Fitting an antibody Fv to a putative nucleotidyltransferase

The site on this putative nucleotidyltransferase from Thermaceae posed a problem of mixed chemistry. Hydrophobic helix surfaces lay among charged side chains and polar loops, and any polar group buried by a binder needed a partner to replace the water it lost. All structures and changes in binding described here were predicted computationally, and none was confirmed by measurement.

Target sequence: MAGPLAKALAQRQRAREALLEEARAYAKRVREALGEAEVYLFGSVARGDFNLESDLDLLVVSPALPQDPLERARLLFALRQGREEPRGLLPEEFARLRAKGGLWFLEGALRL

Starting design: VH: QITLKESGPTLVKPTQTLTLTCTVSGFSLTDYDVHWIRQPPGKALEWLGVIKSSGKTRYNAAFMSRLTITKDNSKNQVVLTMNNMDPVDTATYYCARAHPGSHTLSYWGQGTLVTVSS VL: DIQMTQSPSSLSASVGDRVTITCKASQDIFNFLAWYQQKPGKAPKLLIYDAAVRHTGVPDRFSGSGYGTDFTFTISSLQPEDIATYFCQQGFDTTPTFGQGTKLEIK

Predicted structure:
Amino acid sequence: MAGPLAKALAQRQRAREALLEEARAYAKRVREALGEAEVYLFGSVARGDFNLESDLDLLVVSPALPQDPLERARLLFALRQGREEPRGLLPEEFARLRAKGGLWFLEGALRL
Amino acid sequence: QITLKESGPTLVKPTQTLTLTCTVSGFSLTDYDVHWIRQPPGKALEWLGVIKSSGKTRYNAAFMSRLTITKDNSKNQVVLTMNNMDPVDTATYYCARAHPGSHTLSYWGQGTLVTVSS
Amino acid sequence: DIQMTQSPSSLSASVGDRVTITCKASQDIFNFLAWYQQKPGKAPKLLIYDAAVRHTGVPDRFSGSGYGTDFTFTISSLQPEDIATYFCQQGFDTTPTFGQGTKLEIK
């Protein structure tokens, strides 16, 4: 009963699950480094319209992030092991972006 | 290699509609946002709008009444349509790529000069 | 819209000099600030994003700093190929806006 469409859909579901495991592994490393953190996966992988070369678009919200932009980037990039593309926000930055409608990119995001 | 290239007419008469196509290579339109920006000769850059990786759009309020951005993910094309052109719209028009949720324009097309005159 | 004010509007310096350009936002944009280089007749090229992070392939002599409303772009040792106009851009708001630019000339 499985046709070409059903086989293609199953393969995409397995690929997506593998990417989700990579994202969850990154979130775990973030929490090990920073303690309490909210980690969101967004973009094509979260929506399901990814391809094999898609990045993992991630947002990390944590009070432990440095305010200094360079130190924040260094911390988050040091935790990458694959295709992770992380951004970090302090909780107050997140709240102010949300209030201004600046978190539109989190439509369809998954909280990890 | 990431590339973006703008194509379309270089001369448009006042009141006509401008249509520009941005053809992209080296990345998927489902992974990145594509922006349109213009630069009048000798002047600052002006942001026109974005079509997001999701397909949703956002426009600069100054242009939104006459501006439409669409895309075809399978053809790697983003299309800008701007109605009712005026000589003040003479500018170099660029398309540029950004990560989702970012307004940082990491890769730009070479641009195309559009002249609006009688 | 968030206004971005650059200074100076133009600047002349010698090869080897340290060059500093500033950008001020009309409201808090946190670290959502980028710097671009535009050579005559060419598209802008991204140099710095998130106020301080160099884009891939950008030489070490280019750096940025700042948080909130006041931002600085620095070329530590000016080279002949750095002749260009430099723009800051805020990416915090839903409508990104650009500074008017700083034209850099070499003596």
């Amino acid at each position: 009963m499985a046709g070409p469409l059903a086989k293609a859909l199953a393969q995409r579901q397995r690929a997506r699950e593998a990417l989700l495991e990579e994202a969850r592994a990154y979130a775990k490393r973030v929490r090990e480094a920073l303690g309490e953190a909210e980690v969101y996966l967004f973009g094509s992988v979260a929506r399901g319209d990814f391809n094999l070369e898609s990045d993992l678009d991630l947002l990390v919200v944590s009070p432990a992030l440095p305010q200094d932009p360079l130190e924040r980037a260094r911390l988050l990039f040091a935790l990458r092991q694959g295709r992770e593309e992380p951004r970090g926000l302090l909780p107050e930055e997140f709240a102010r972006l949300r209030a201004k409608g600046g978190l539109w990119f989190l439509e369809g995001a998954l909280r990890l | 290699q990431i590339t973006l290239k703008e194509s379309g007419p270089t001369l448009v008469k006042p009141t006509q509609t401008l249509t520009l196509t941005c053809t992209v290579s080296g990345f998927s339109l489902t992974d990145y946002d594509v922006h349109w920006i213009r630069q009048p000769p000798g002047k600052a850059l002006e942001w026109l709008g974005v079509i997001k990786s999701s397909g949703k759009t956002r426009y600069n309020a100054a242009f939104m009444s006459r501006l439409t951005i669409t895309k075809d993910n399978s053809k790697n094309q983003v299309v800008l349509t701007m109605n009712n052109m005026d000589p003040v719209d003479t500018a170099t028009y660029y398309c540029a790529r950004a990560h989702p949720g970012s307004h940082t324009l990491s890769y730009w097309g070479q641009g195309t000069l559009v002249t609006v005159s009688s | 819209d968030i206004q971005m004010t650059q200074s100076p509007s133009s600047l002349s310096a010698s090869v080897g000099d340290r060059v500093t350009i500033t950008c001020k936002a009309s409201q808090d944009i946190f670290n959502f600030l980028a710097w671009y280089q535009q050579k005559p007749g060419k598209a802008p090229k991204l140099l710095i994003y998130d106020a301080a992070v160099r884009h891939t392939g950008v030489p070490d002599r280019f750096s940025g700093s700042g948080y909130g409303t006041d931002f600085t772009f620095t070329i530590s040792s000016l080279q002949p190929e750095d002749i260009a106009t430099y723009f800051c851009q805020q990416g915090f708001d839903t409508t990104p806006t650009f500074g008017q630019g700083t034209k850099l000339e070499i003596k």

Binder residues carry the prefix VH or VL, and unprefixed residues belong to the target. Numbering is sequential along each chain.

Round 1. VH S53D in CDR-H2 was combined with VL A52M in CDR-L2. The serine had hydrogen-bonded to R47, and the alanine had grazed P69 and L70. The variant's predicted binding fell far short of the starting design's. No reliable bound structure emerged, so neither mutation could be singled out, and the start remained the running best.

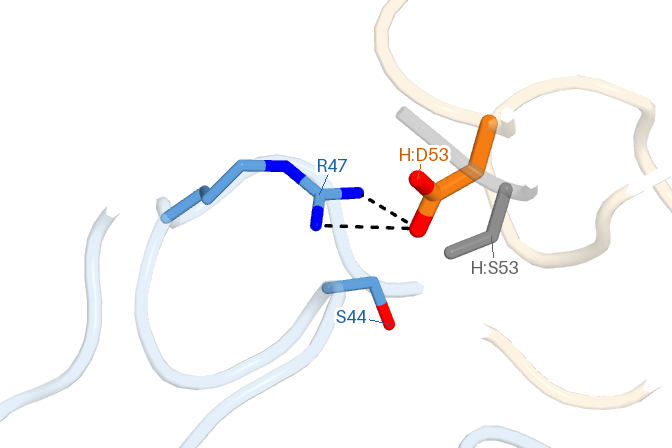
VH S53D near target S44 and R47, with the old side chain gray, the new one orange and target residues blue, as in every close-up. Throughout, dashed lines are the polar contacts of just the one model drawn; some don't hold up in repeat predictions, and the text doesn't count them.

Round 2. VL F32D replaced a CDR-L1 phenylalanine that lay against R87 and L89. Predicted association was strongly disfavored relative to the running best. The new contacts were uncertain, but exchanging a ring for a carboxylate beside leucine probably sacrificed hydrophobic packing.

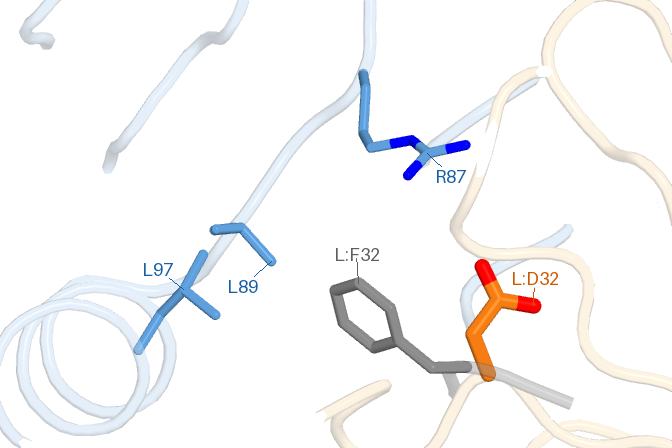
VL F32D with target R87, L89 and L97.

Round 3. VH K56R changed a CDR-H2 lysine that rested on E107 and formed a salt bridge with it. The resulting binder was predicted to grip the target much less firmly. It could not be placed reliably, leaving no contacts to explain why a mutation that preserved the charge cost so much.

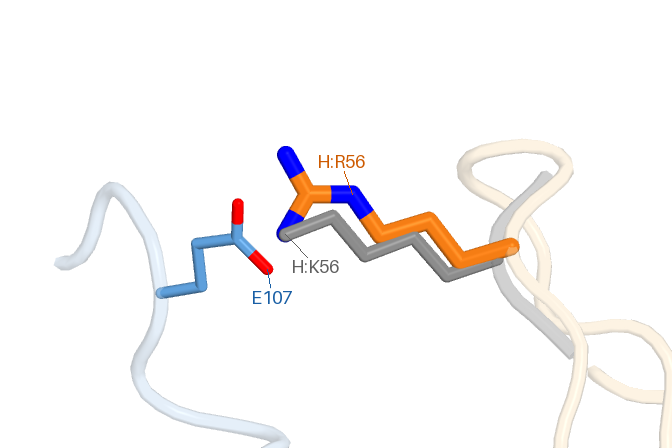
VH K56R beside target E107, overlaid on the earlier design's pose.

Round 4. VL N31F replaced a CDR-L1 asparagine that packed against P69. With this mutation, predicted affinity rose, and the variant became the running best. The phenylalanine kept P69 and also reached R72, L89 and E93. Its ring probably covered a nonpolar patch formed by proline, leucine and the carbon stems of the charged residues.

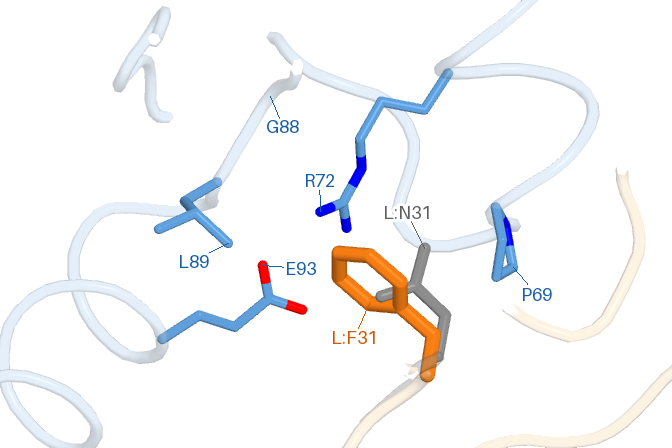
VL N31F among target P69, R72, G88, L89 and E93.

Round 5. VH S53Q altered the serine hydrogen-bonded to R47, while VL Q27W replaced a CDR-L1 glutamine that brushed K100. The prediction amounted to a large setback. The new glutamine leaned on R47 without the hydrogen bond, VH S54 lost its packing there, and the tryptophan found no lasting partner. A short hydroxyl side chain may suit R47 better, although neither mutation was tested alone.

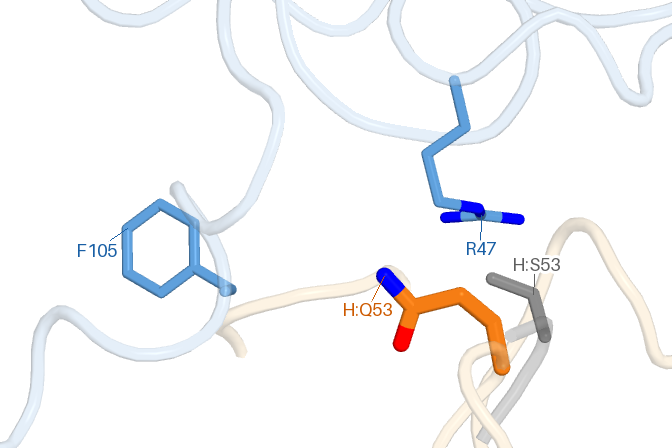
VH S53Q with target R47 and F105.

Round 6. VH K52L changed a CDR-H2 lysine lying against W104, and VH S102T changed a CDR-H3 serine at the fringe of R87. In predicted binding, this pair far outperformed the running best and was carried forward. Leucine retained the W104 contact, threonine lightly touched R87 and W104, and VH P100 lost its packing against D57. Leucine may have covered the indole without the cost of burying a charge, but the gain could be credited only to the pair.

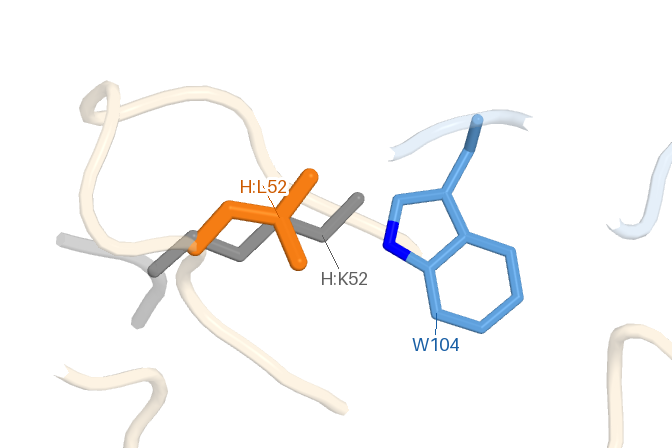
VH K52L beside target W104.

Round 7. VH D31H replaced a CDR-H1 aspartate that hydrogen-bonded to target S44, N51 and S54, while VL V53M lengthened a CDR-L2 valine touching L70. The variant's modelled binding underperformed the running best. Methionine added A73, but histidine merely rested against S44, and VH T30, VH S53 and VH P100 each gave up a contact. Losing the hydrogen-bond network probably outweighed the extra packing.

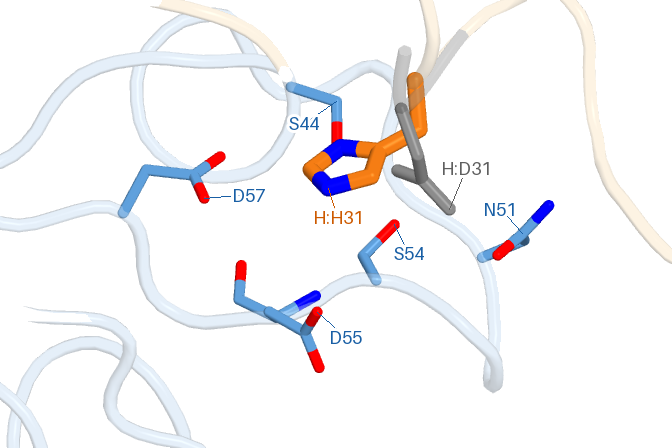
VH D31H with target S44, N51, S54, D55 and D57.

Round 8. VH T102D placed a carboxylate where threonine had skimmed R87 and W104. For this binder, computed association was disfavored relative to the running best. Aspartate stayed marginally in touch with R87 and lost W104. With no salt bridge formed, the charge probably shed water for little return.

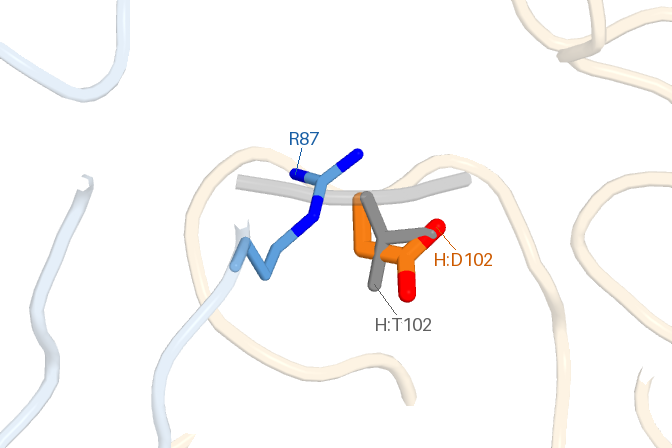
VH T102D beside target R87.

Round 9. VL F32Y modified a ring then resting on L89 and L97, and VL F92T removed a CDR-L3 ring lying across R96, L97 and K100. The pair yielded a binder expected to grip about as firmly, and it was not retained. Tyrosine kept L97, whereas threonine only grazed L97, K100 and G102. Packing on E93 and Q67 was also lost, but new bonds from VL D28 to R96 and K100, and contact between VL F30 and L97, may have compensated.

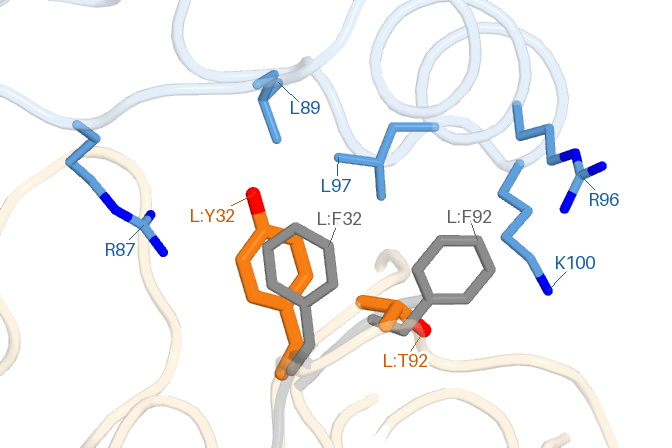
VL F92T and VL F32Y with target R87, L89, R96, L97 and K100.

Round 10. VH S54F enlarged a CDR-H2 serine set against R47, and VL D28Y replaced a CDR-L1 aspartate then scarcely touching R96. Predicted affinity stayed about where it was, and the running best was unchanged. Phenylalanine added W104 and E107, while tyrosine made no consistent contact. Losses nearby, including the packing of VH K56 on E107, may have cancelled the gains.

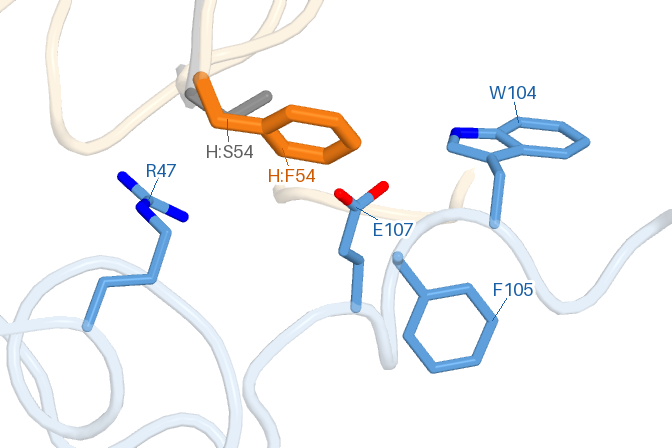
VH S54F with target R47, W104, F105 and E107.

Round 11. VL F30R exchanged a CDR-L1 phenylalanine that lay along E93 and R96. The computed result was a large setback. No dependable pose was obtained, so repulsion from R96 and loss of nonpolar packing remained only possible explanations.

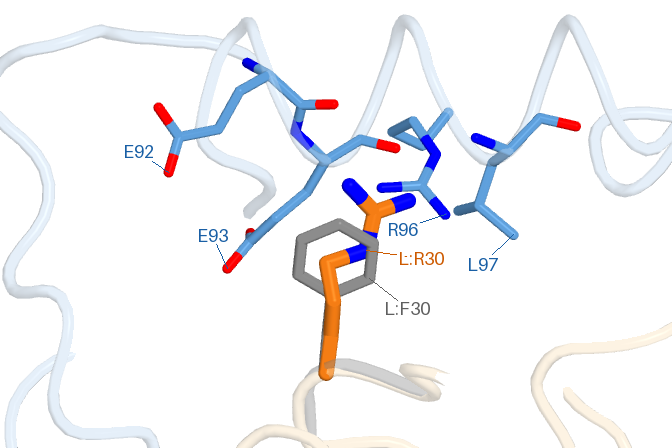
VL F30R overlaid on the earlier design's pose, with target E92, E93, R96 and L97.

Round 12. VH D31S shortened the aspartate bonded to target S44, N51 and S54, and VL D93G removed a CDR-L3 side chain that brushed K100. This set underperformed the running best in predicted binding. Serine kept only the bond to target S54, glycine made no stable contact, and packing on E107, L70 and R96 diminished elsewhere. As in round 7, the diminished polar network was a plausible cause, though not an isolated one.

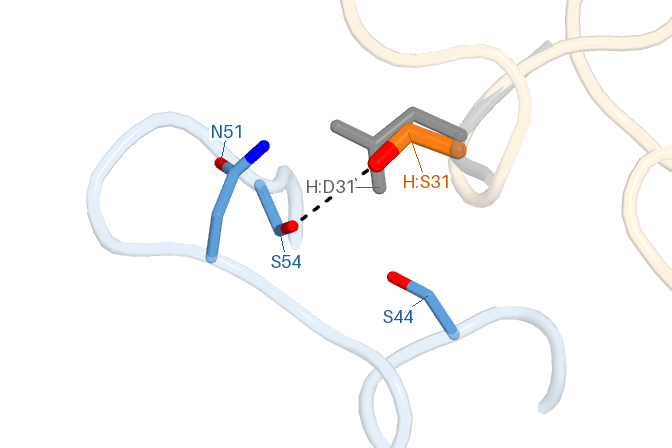
VH D31S with target S44, N51 and S54.

Round 13. VL D50N neutralized a CDR-L2 aspartate salt-bridged to R87, while VL T94Y enlarged a CDR-L3 threonine resting on G101. The variant's predicted binding trailed the running best by a wide margin. Asparagine only grazed P69, and tyrosine made glancing contact with K100 and G101. The missing salt bridge probably mattered, although the tyrosine could have contributed.

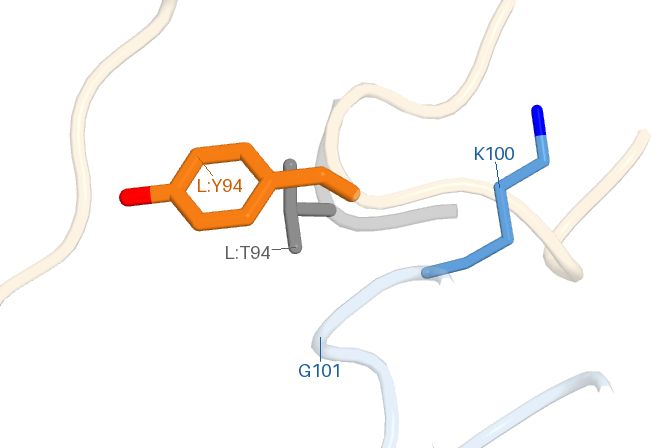
VL T94Y beside target K100 and G101.

Round 14. VL F30Y added a hydroxyl to the ring against E93 and R96, and VL D50G removed the carboxylate paired with R87. Modelled association was heavily disfavored relative to the running best. The bound arrangement was uncertain, but glycine could not have kept the salt bridge, which suggested the same cause as in round 13. The tyrosine's own effect remained unknown.

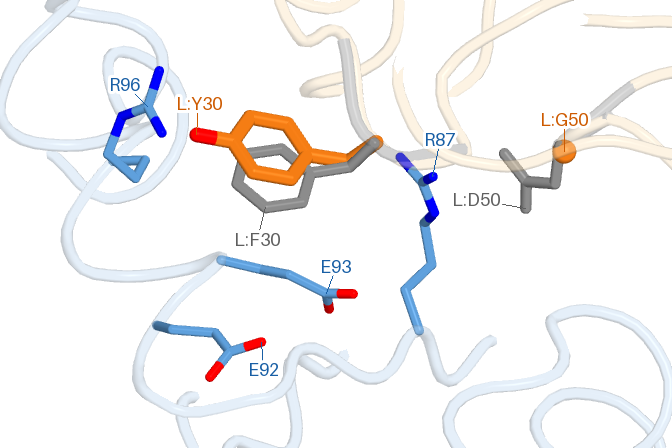
VL F30Y and VL D50G overlaid on the earlier design's pose, with target R87, E92, E93 and R96.

Round 15. VL D50F, made alone, replaced the same partner of R87. It yielded a binder predicted to hold the target far less firmly. The ring scarcely met P69 and R87, and a salt bridge gained between VL D28 and R96 did not offset the loss. With rounds 13 and 14, this suggested that the position needed a negative charge.

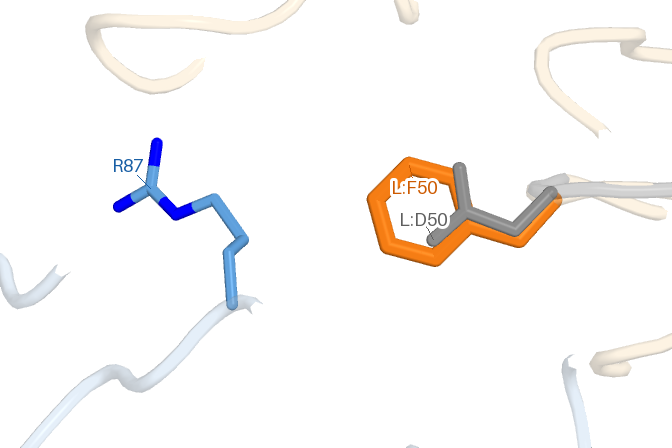
VL D50F beside target R87.

Round 16. VL F30I and VL F32L replaced rings that packed, respectively, against E93 and R96 and against L89 and L97. With this pair, predicted affinity rose, and the variant became the running best. Isoleucine kept E93, leucine kept L97, and VL D28 gained a salt bridge with R96. The smaller hydrophobic residues may have allowed that pairing while preserving enough packing, though their separate contributions were unresolved.

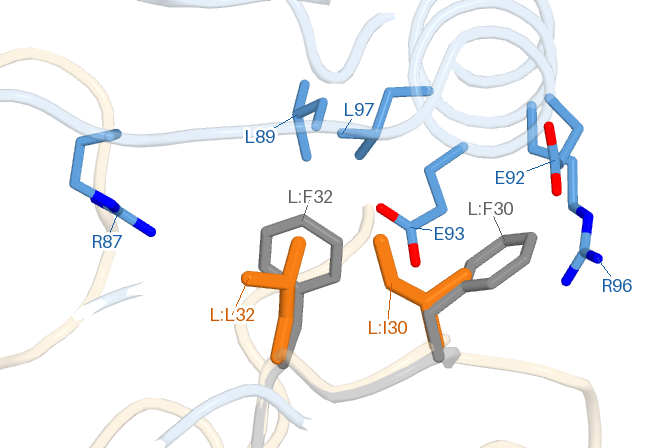
VL F30I and VL F32L with target R87, L89, E92, E93, R96 and L97.

Round 17. VL Q27E put a charge on the CDR-L1 side chain then hydrogen-bonded to K100. The predicted change was neutral, and it was not kept. Glutamate formed a salt bridge with K100, whose attraction may have been offset by the greater cost of stripping water from a charge.

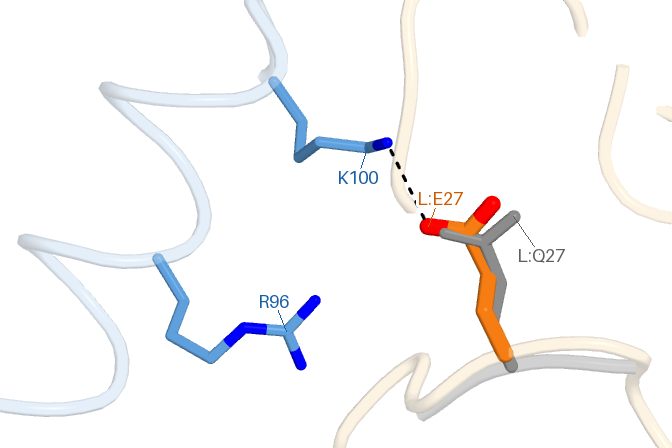
VL Q27E with target R96 and K100.

The best design overall came from round 16 and carried VH K52L, VH S102T, VL F30I, VL N31F and VL F32L. Its interface was modelled with confidence, and its predicted binding was far better than that of the start.

Final design: VH: QITLKESGPTLVKPTQTLTLTCTVSGFSLTDYDVHWIRQPPGKALEWLGVILSSGKTRYNAAFMSRLTITKDNSKNQVVLTMNNMDPVDTATYYCARAHPGTHTLSYWGQGTLVTVSS VL: DIQMTQSPSSLSASVGDRVTITCKASQDIIFLLAWYQQKPGKAPKLLIYDAAVRHTGVPDRFSGSGYGTDFTFTISSLQPEDIATYFCQQGFDTTPTFGQGTKLEIK

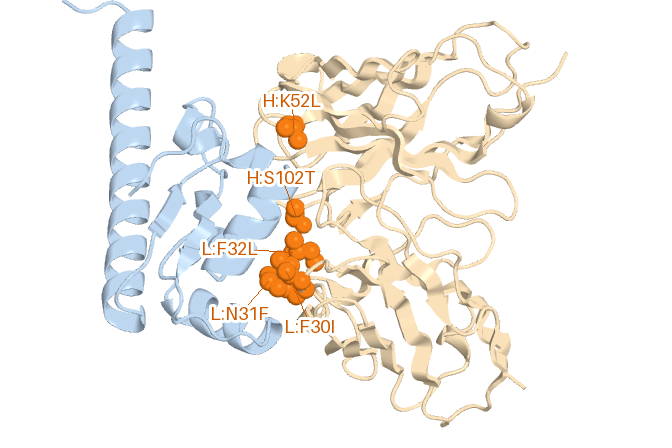
The whole final complex, with the target pale blue, the binder pale orange and side chains that differ from the start as orange spheres.

Against this target, the predictions favored hydrophobic coverage combined with specific polar partners. Coverage came from phenylalanine at VL 31 over P69 and L89, flanked by aliphatic residues at VL 30 and VL 32, and from leucine at VH 52 on W104, tested together with threonine at VH 102. The best-supported polar choices were aspartate at VL 50 toward R87, although that bridge was not among the final model's main contacts, and lysine at VH 56 against E107. Paired mutations also argued for keeping aspartate at VH 31 and serine at VH 53 for their hydrogen bonds. The predictions disfavored aspartate at VL 32 or VH 102 and arginine at VL 30 or VH 56, and they gave no reward for extra packing that came with the loss of established hydrogen bonds.